A nanobody against a GH18 domain-containing protein from Bacteroidota

The surface this nanobody covered runs along the N-terminal stretch of the target, through a short strand and the loop after it, and across onto a neighbouring strand. The target is a GH18 domain-containing protein from Bacteroidota, and the sequence used may be just one domain of it. All structures and outcomes here are model predictions, none checked by experiment.

Target sequence: MFPDTFIALNPDKDYKPTSADSVQLYVTQLPSKPYHEIGILYISTKTNRYDAGVVNQNLAILKKVAAKHGADAIIRLDVTDFNIKGVAVSWE

Starting nanobody: QVQLQESGGGLVQAGGSLRLSCAASRSNLEPWQINWYRQPPGMQRELVATIYDDDITLYADSVKGRFTISRDRARNTVYLQMNSLKPEDTGVYYCNARTIGAFRASMEQYWGQGTQVTVSS

Predicted starting complex, target first:
Amino acid sequence: MFPDTFIALNPDKDYKPTSADSVQLYVTQLPSKPYHEIGILYISTKTNRYDAGVVNQNLAILKKVAAKHGADAIIRLDVTDFNIKGVAVSWE
Amino acid sequence: QVQLQESGGGLVQAGGSLRLSCAASRSNLEPWQINWYRQPPGMQRELVATIYDDDITLYADSVKGRFTISRDRARNTVYLQMNSLKPEDTGVYYCNARTIGAFRASMEQYWGQGTQVTVSS
């Protein structure tokens, strides 16, 4: 089981879960299709050192958490030595 | 079970300031992620600010630069300093605590009863 780090922007709204494999990642670009933000994702790595294997595992966790809460994509994805954060969005 | 009590709400004129407090009983807030939500009149609750267990903070765009969330670990309390208040900030403000850690994270969260904030023009 992985930690559910999702913070709902609107806790009274329900979203149908999506598939983790379908969640798209956006770092610097924003999606060109219409979307709305549904939540915030955050994982603390508790390390001072970049490790590609840890980053890949944490990204997979973020996609699973985002999909569980109805996301189609994660935008503004920010990866540092200490944390990974992004905004979960749903296509309109 | 965590019990949360918000305080510090009230009536204030636009441009004024208020400081909300969220205090816990029966549990230490330190390992919890604390969120402030607000419910404007006739609307659903919306996220205002978040402070994680490592004290990283995030804010809704509508309050950035005006609101500051902080934690006083010694007093087991989280604060929301609200400056440059606008009529649009009117609503009931709720403290929300949830766990992130452990193998059953996200399964526990708790809400306070809310405190009314009214910003008059």
């Amino acid at each position: 089981m992985f930690p559910d780090t999702f913070i709902a922007l609107n806790p009274d709204k329900d979203y149908k879960p999506t598939s983790a494999d379908s969640v798209q990642l956006y770092v610097t670009q924003l999606p060109s299709k219409p979307y709305h933000e549904i939540g915030i994702l955050y994982i603390s790595t508790k390390t001072n050192r970049y490790d590609a294997g840890v980053v890949n595992q944490n990204l997979a966790i973020l996609k699973k958490v985002a999909a569980k809460h109805g996301a189609d994509a994660i935008i503004r994805l920010d990866v540092t030595d200490f944390n990974i954060k992004g905004v979960a969005v749903s296509w309109e | 079970q965590v019990q949360l009590q918000e305080s510090g709400g009230g009536l204030v004129q636009a441009g004024g300031s208020l400081r909300l407090s969220c205090a816990a009983s029966r549990s230490n807030l330190e390992p919890w992620q604390i969120n402030w939500y607000r419910q404007p009149p006739g609307m659903q609750r919306e996220l205002v600010a978040t402070i994680y267990d490592d004290d990283i903070t995030l804010y809704a765009d509508s309050v950035k630069g005006r609101f500051t969330i902080s934690r006083d670990r010694a007093r087991n309390t989280v604060y929301l300093q609200m400056n440059s208040l606008k009529p649009e900030d009117t609503g009931v403000y709720y403290c929300n605590a949830r766990t992130i850690g452990a193998f059953r994270a996200s399964m526990e969260q708790y809400w306070g009863q809310g405190t009314q904030v009214t910003v008059s023009s």

Numbering is sequential along each chain, rather than by an antibody scheme, and every substitution was in the binder.

At the start, the binder's framework held the target's short strand and loop. Leu47 made a backbone hydrogen bond with target Leu9, Tyr37 bonded to the backbone of target Ala8, Arg45 formed a salt bridge with target Asp12, and Trp111 lay against target Pro11. CDR1 reached target Ile7, CDR2 covered target Ile40 and Tyr42, and Arg98 of CDR3 engaged target Asp4 and Phe6.

The first trial, A105I in CDR3, scored about level with the starting design and was not kept. The alanine had only grazed target Asp4, whereas the isoleucine rested against target Met1. A chain terminus is often mobile, which may be why touching it earned nothing.

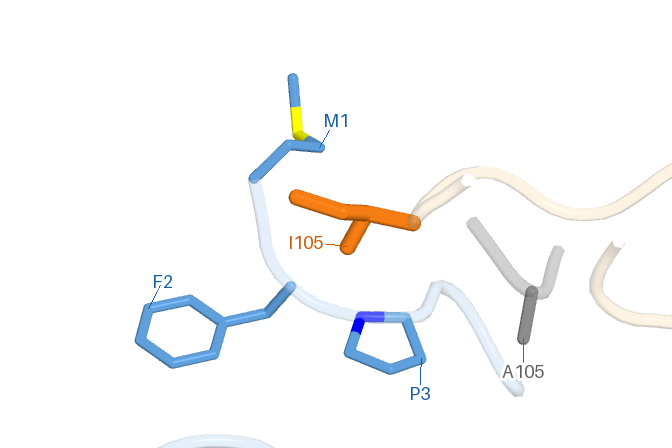
A105I near target Met1, Phe2 and Pro3, with the old binder laid onto the new pose, the old side chain in gray, the new in orange and target residues in blue. Dashes in these pictures mark polar contacts in a single prediction; a bond that most other predictions lack is treated as absent in the text.

Trial 2 paired T50M with F103A and made no appreciable difference. In CDR2, methionine reached target Ile7 and Ile40, where threonine had just brushed Ile7, while in CDR3 alanine gave up a faint contact with target Met1. Binder Ala105 and Met107 gained contacts near the target's N-terminus, but Ile56 left target Tyr42, so gains and losses may have cancelled.

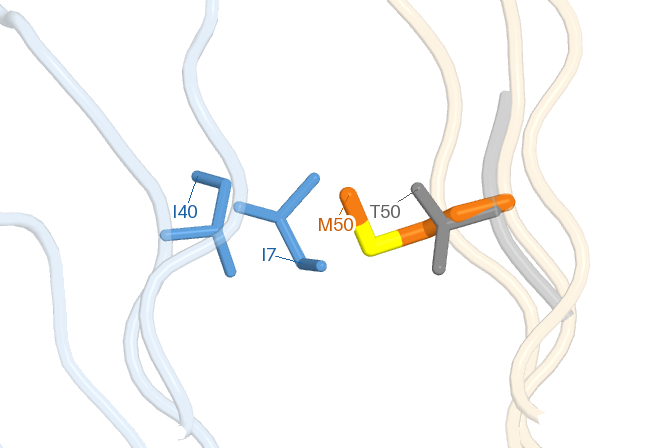
T50M with target Ile7 and Ile40.

D54E and F103L, in trial 3, also scored alongside the starting design. The longer acid in CDR2 lost the aspartate's hydrogen bond to target Tyr42 and merely skimmed target Lys46, and Leu103 had no lasting contact. The binder settled differently, bringing its Trp32 against target Pro3 and Thr5. Neither substitution was kept.

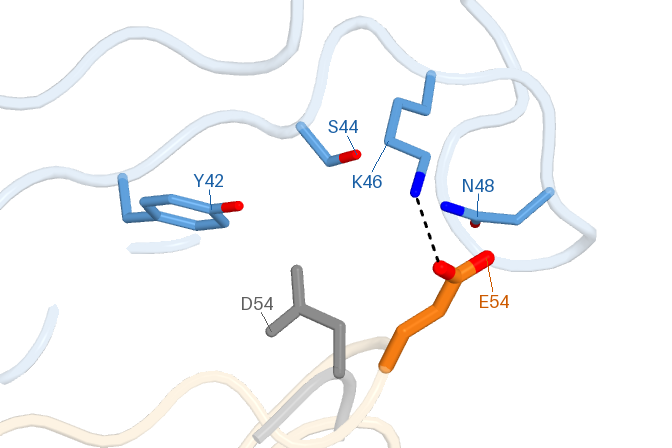
D54E with target Tyr42, Ser44, Lys46 and Asn48.

Trial 4 introduced D55G and L58F, both in CDR2, and scored above the starting design. Position 55 had no regular contact with the target before or after, while phenylalanine, like leucine, lay against target Ile40. Binder Asn35 gained a contact with target Ile7, and Arg98 lost its salt bridge to target Asp4. The broader ring may have covered Ile40 better, or glycine may have eased the CDR2 turn; the trial could not separate the two. Both were carried forward.

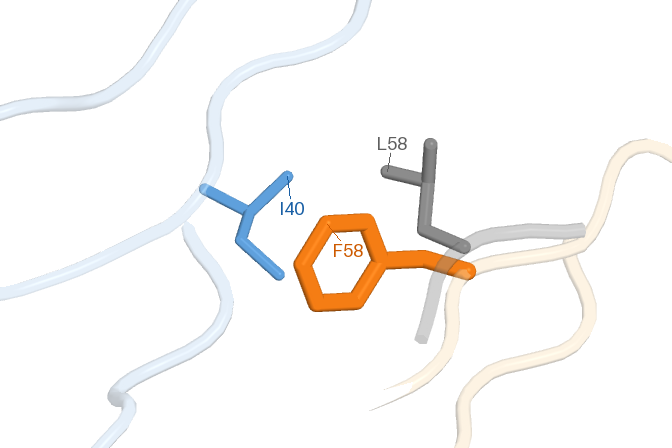
L58F beside target Ile40.

Q33P in CDR1, trial 5, was expected to help and became part of the best design so far. Proline touched target Ile7 just as glutamine had, but binder Thr50 now met target Ile40 and Phe58 extended to target Leu9. Proline restricts the backbone and replaces a flexible polar side chain with a compact nonpolar one, which plausibly let the binder sit more snugly on these aliphatic residues.

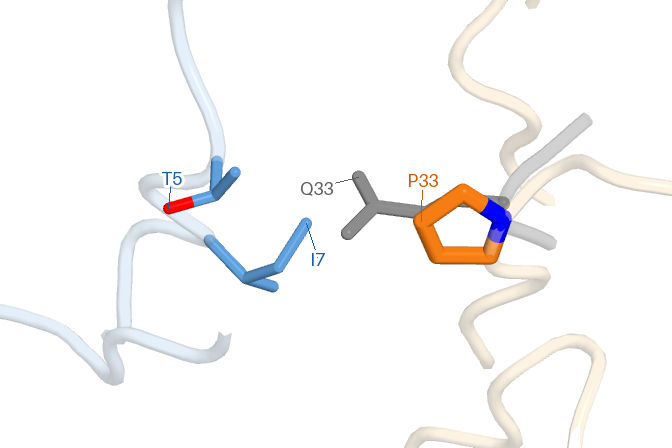
Q33P with target Thr5 and Ile7.

With Y52F in trial 6, the design scored on a par with the best so far, which kept its tyrosine. This CDR2 ring stayed against target Tyr42 and traded target Ile40 for Ile7. Binder Thr50 also lost Ile40, while Met107 reached target Pro3. The hydroxyl appeared dispensable.

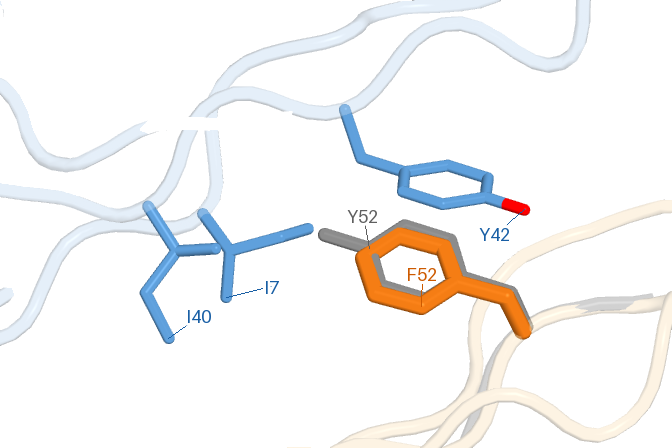
Y52F among target Ile7, Ile40 and Tyr42.

Trial 7, R104S in CDR3, was predicted neither to help nor to hurt, and was set aside. The arginine had only a glancing contact with target Met1 and the serine had no persistent partner, so there was apparently little to lose.

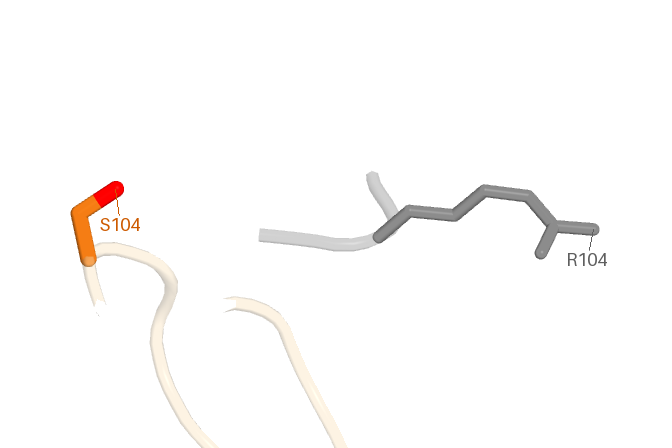
R104S, with the old binder laid onto the new pose and no target residue near enough to draw.

P31N and I34V together, in trial 8, left the prediction essentially unchanged and were dropped. Neither CDR1 position made consistent contact with the target in either form, which probably explains the indifference.

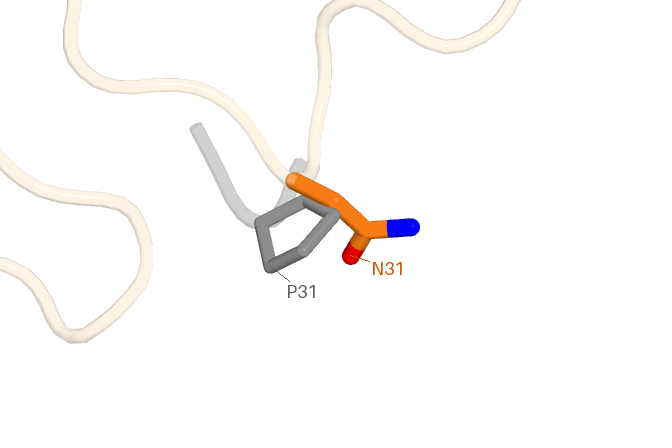
P31N, with no target residue near enough to draw.

Trial 9 combined T50D with D54N and scored far below the best design so far. Threonine had rested against target Ile40, but aspartate only grazed Ile7 and Ile40. Asn54 kept the hydrogen bond to target Tyr42 while losing the aspartate's close packing against it. A carboxylate beside isoleucines gives up water without finding a polar partner, so T50D was a likely culprit, though D54N may have shared the blame. Both were discarded.

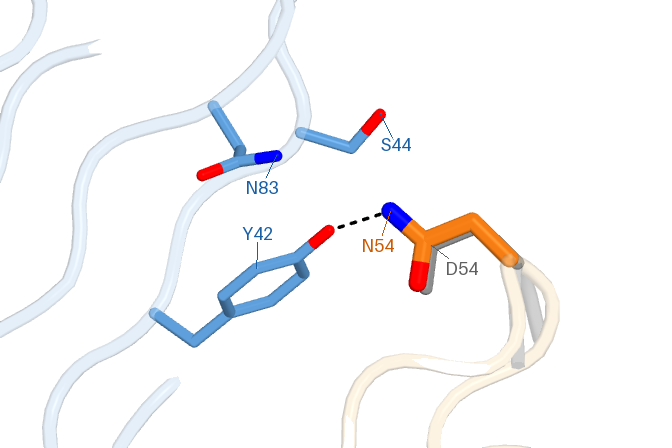
D54N with target Tyr42, Ser44 and Asn83.

F58R alone, in trial 10, was expected to hurt badly and was rejected. Phenylalanine had spanned target Leu9 and Ile40, whereas arginine retained only Ile40. The disturbance spread through CDR2: Thr50 lost target Ile40, Ile56 lost target Tyr42, and Asp54 moved its hydrogen bond from Tyr42 to target Asn83. A new contact between binder Met107 and target Pro3 did not compensate. A flexible, charged side chain seemed a poor cover for this hydrophobic patch, and nearby target Lys85 may have added repulsion.

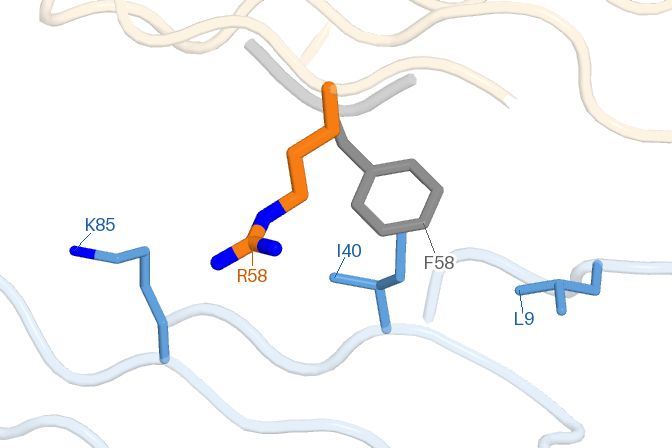
F58R with target Leu9, Ile40 and Lys85.

Trial 11 brought N35I and I56N and came out about even, so neither was retained. Ile35 touched target Ile7 as the asparagine had, and Asn56 stayed against target Tyr42 while adding a hydrogen bond to it. Binder Thr50 and Tyr52 gained Ile7 and Asp54 bonded to target Ser44, but Thr50 lost target Ile40 and Phe58 lost target Leu9. The contacts were redistributed to no evident advantage.

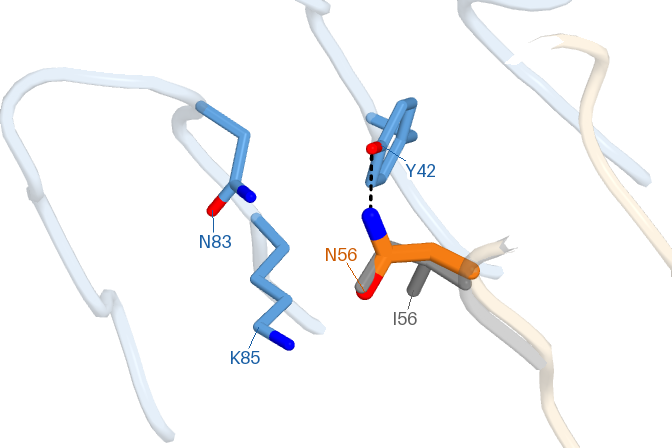
I56N with target Tyr42, Asn83 and Lys85.

N35V, tested by itself in trial 12, scored much the same as the best design so far and was not adopted. Valine preserved the contact with target Ile7, which binder Tyr52 gained and Leu47 lost. Thr50 and Phe58 again slipped off target Ile40 and Leu9, respectively. Making position 35 nonpolar was not enough to improve the fit.

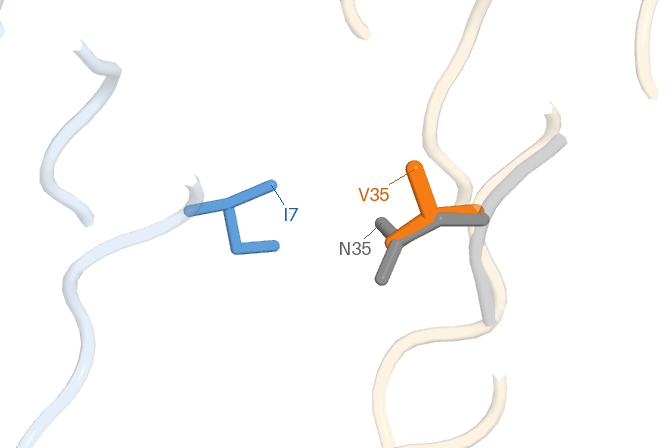
N35V beside target Ile7.

In trial 13, D54N with F58L scored below the best design so far, and both were abandoned. Leucine reached target Ile40 but not Leu9, Asn54 again bonded to target Tyr42 without lying closely against it, and binder Thr50 lost Ile40. The result fitted a preference for a ring at 58. However, D54N had now appeared in two unfavorable pairs and never alone, so it remained suspect too.

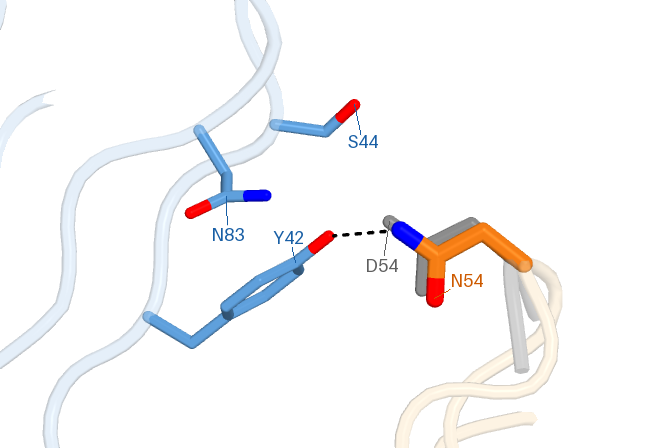
D54N alongside target Tyr42, Ser44 and Asn83.

Trial 14 made the substitution I56V, with no real effect on the prediction. Valine lay against target Tyr42 as isoleucine had, suggesting that the extra carbon contributed little. The isoleucine stayed.

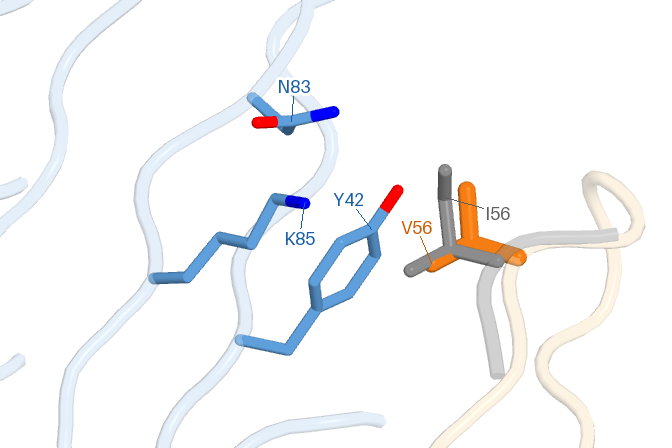
I56V with target Tyr42, Asn83 and Lys85.

The pairing of N35L and F58Y in trial 15 roughly matched the best design so far and did not replace it. Leu35 kept target Ile7, and tyrosine spanned target Leu9 and Ile40 just as phenylalanine had, consistent with the ring being what mattered. Nearby, binder Pro33 lost Ile7, Thr50 switched from Ile40 to Ile7, and Tyr52 gained Ile7 and target Asp4.

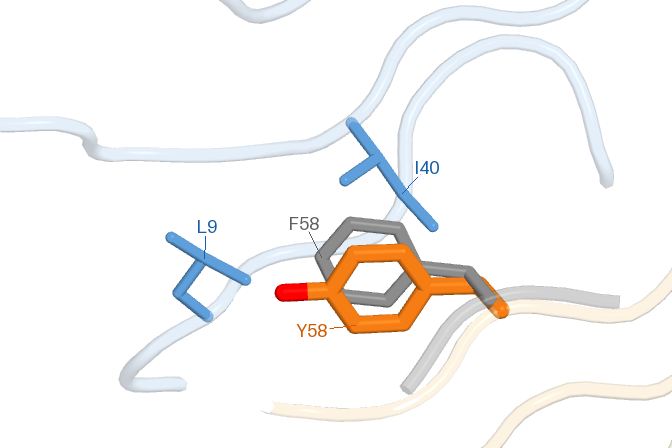
F58Y with target Leu9 and Ile40.

I100D in CDR3, trial 16, was expected to make little difference and was left out. Isoleucine had touched target Met1. Aspartate instead formed a salt bridge with target Lys68 and a hydrogen bond with His69, and its backbone bonded to target Asp4 and Thr5. The binder moved, with Gly101 reaching target Lys68, Ala102 reaching target Ile61 and Thr50 leaving target Ile40. The new polar bonds may only have repaid the cost of shedding water and rearranging.

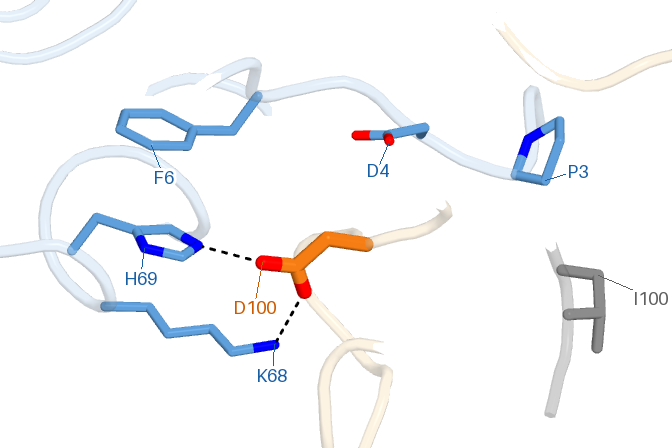
I100D with target Pro3, Asp4, Phe6, Lys68 and His69, the old binder laid onto the new pose.

Trial 17 joined T50I to F58W and scored above the best design so far, so both were carried forward. Isoleucine touched target Ile7 as well as Ile40, where threonine had reached only Ile40, and tryptophan spread a larger ring over target Leu9 and Ile40. Binder Tyr52 gained target Asp4 and Ile7, and Arg98 bonded to the backbone of target Pro3. Fuller burial of the aliphatic patch was the likely reason, although neither substitution could be credited alone.

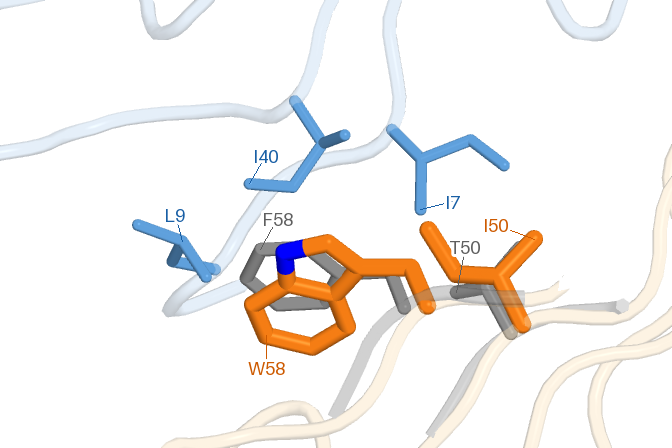
F58W and T50I with target Ile7, Leu9 and Ile40.

D54E and I100V, in trial 18, scored level with the new best design and were not taken up. This time glutamate kept both the hydrogen bond and the packing with target Tyr42, and added a bond to target Ser44. Valine simply took over the isoleucine's contact, by now with target Pro3. Both positions seemed to tolerate a conservative exchange.

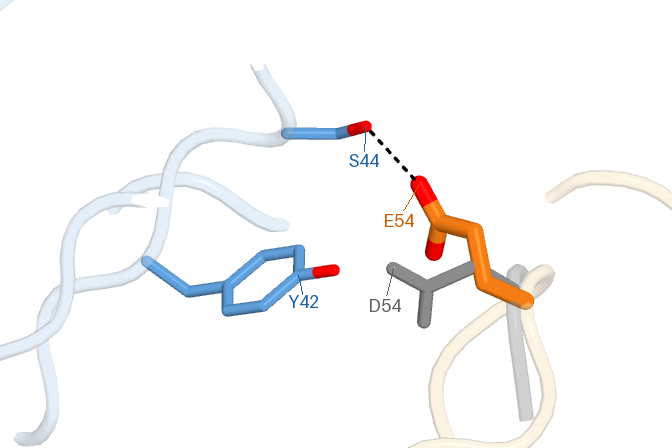
D54E with target Tyr42 and Ser44.

Trial 19 tried W32I with A105Y, and the prediction hardly moved, so neither was kept. Isoleucine lost the tryptophan's contact with target Pro3, but neighbouring binder Pro33 picked it up, perhaps making good the loss. Position 105 stayed clear of the target as either residue.

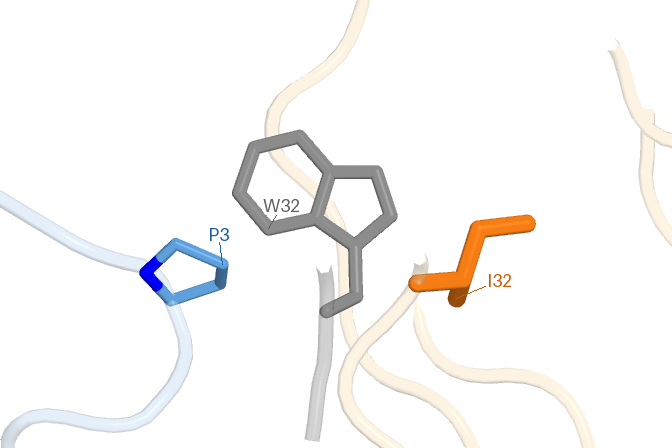
W32I near target Pro3.

The best design overall came from trial 17 and differed from the start by Q33P, T50I, D55G and L58W. It scored far above the starting nanobody, and its interface was predicted with confidence.

Final nanobody: QVQLQESGGGLVQAGGSLRLSCAASRSNLEPWPINWYRQPPGMQRELVAIIYDDGITWYADSVKGRFTISRDRARNTVYLQMNSLKPEDTGVYYCNARTIGAFRASMEQYWGQGTQVTVSS

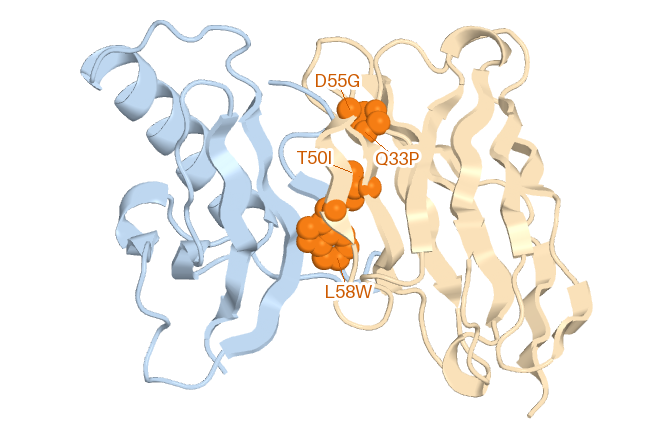
The whole final complex, with the target in pale blue, the binder in pale orange and side chains that differ from the start as orange spheres.

For this target, the predictions favored nonpolar cover over its Ile7, Leu9 and Ile40. That meant an aromatic ring at binder position 58, best as tryptophan accompanied by isoleucine at 50, along with proline at 33. Glycine at 55 came with an improvement but was never tested alone. Around target Tyr42, they supported a ring at binder position 52 and an acid at 54, while 56 accepted isoleucine, valine or asparagine. Binder Tyr37, Gln44, Arg45, Leu47 and Trp111 held the target from Ile7 to Asp12, and Arg98 bonded to its N-terminal backbone. These were never varied, so they are sensible to keep, though their importance went untested.

Changes at binder positions 35, 100 and 103 to 105 offered no predicted gain, even when they added contacts. The clearest thing to avoid was charge on the hydrophobic patch: arginine at 58 and, probably, aspartate at 50. The predictions also argued for caution with asparagine at 54 and with shrinking the ring at 58 back to leucine.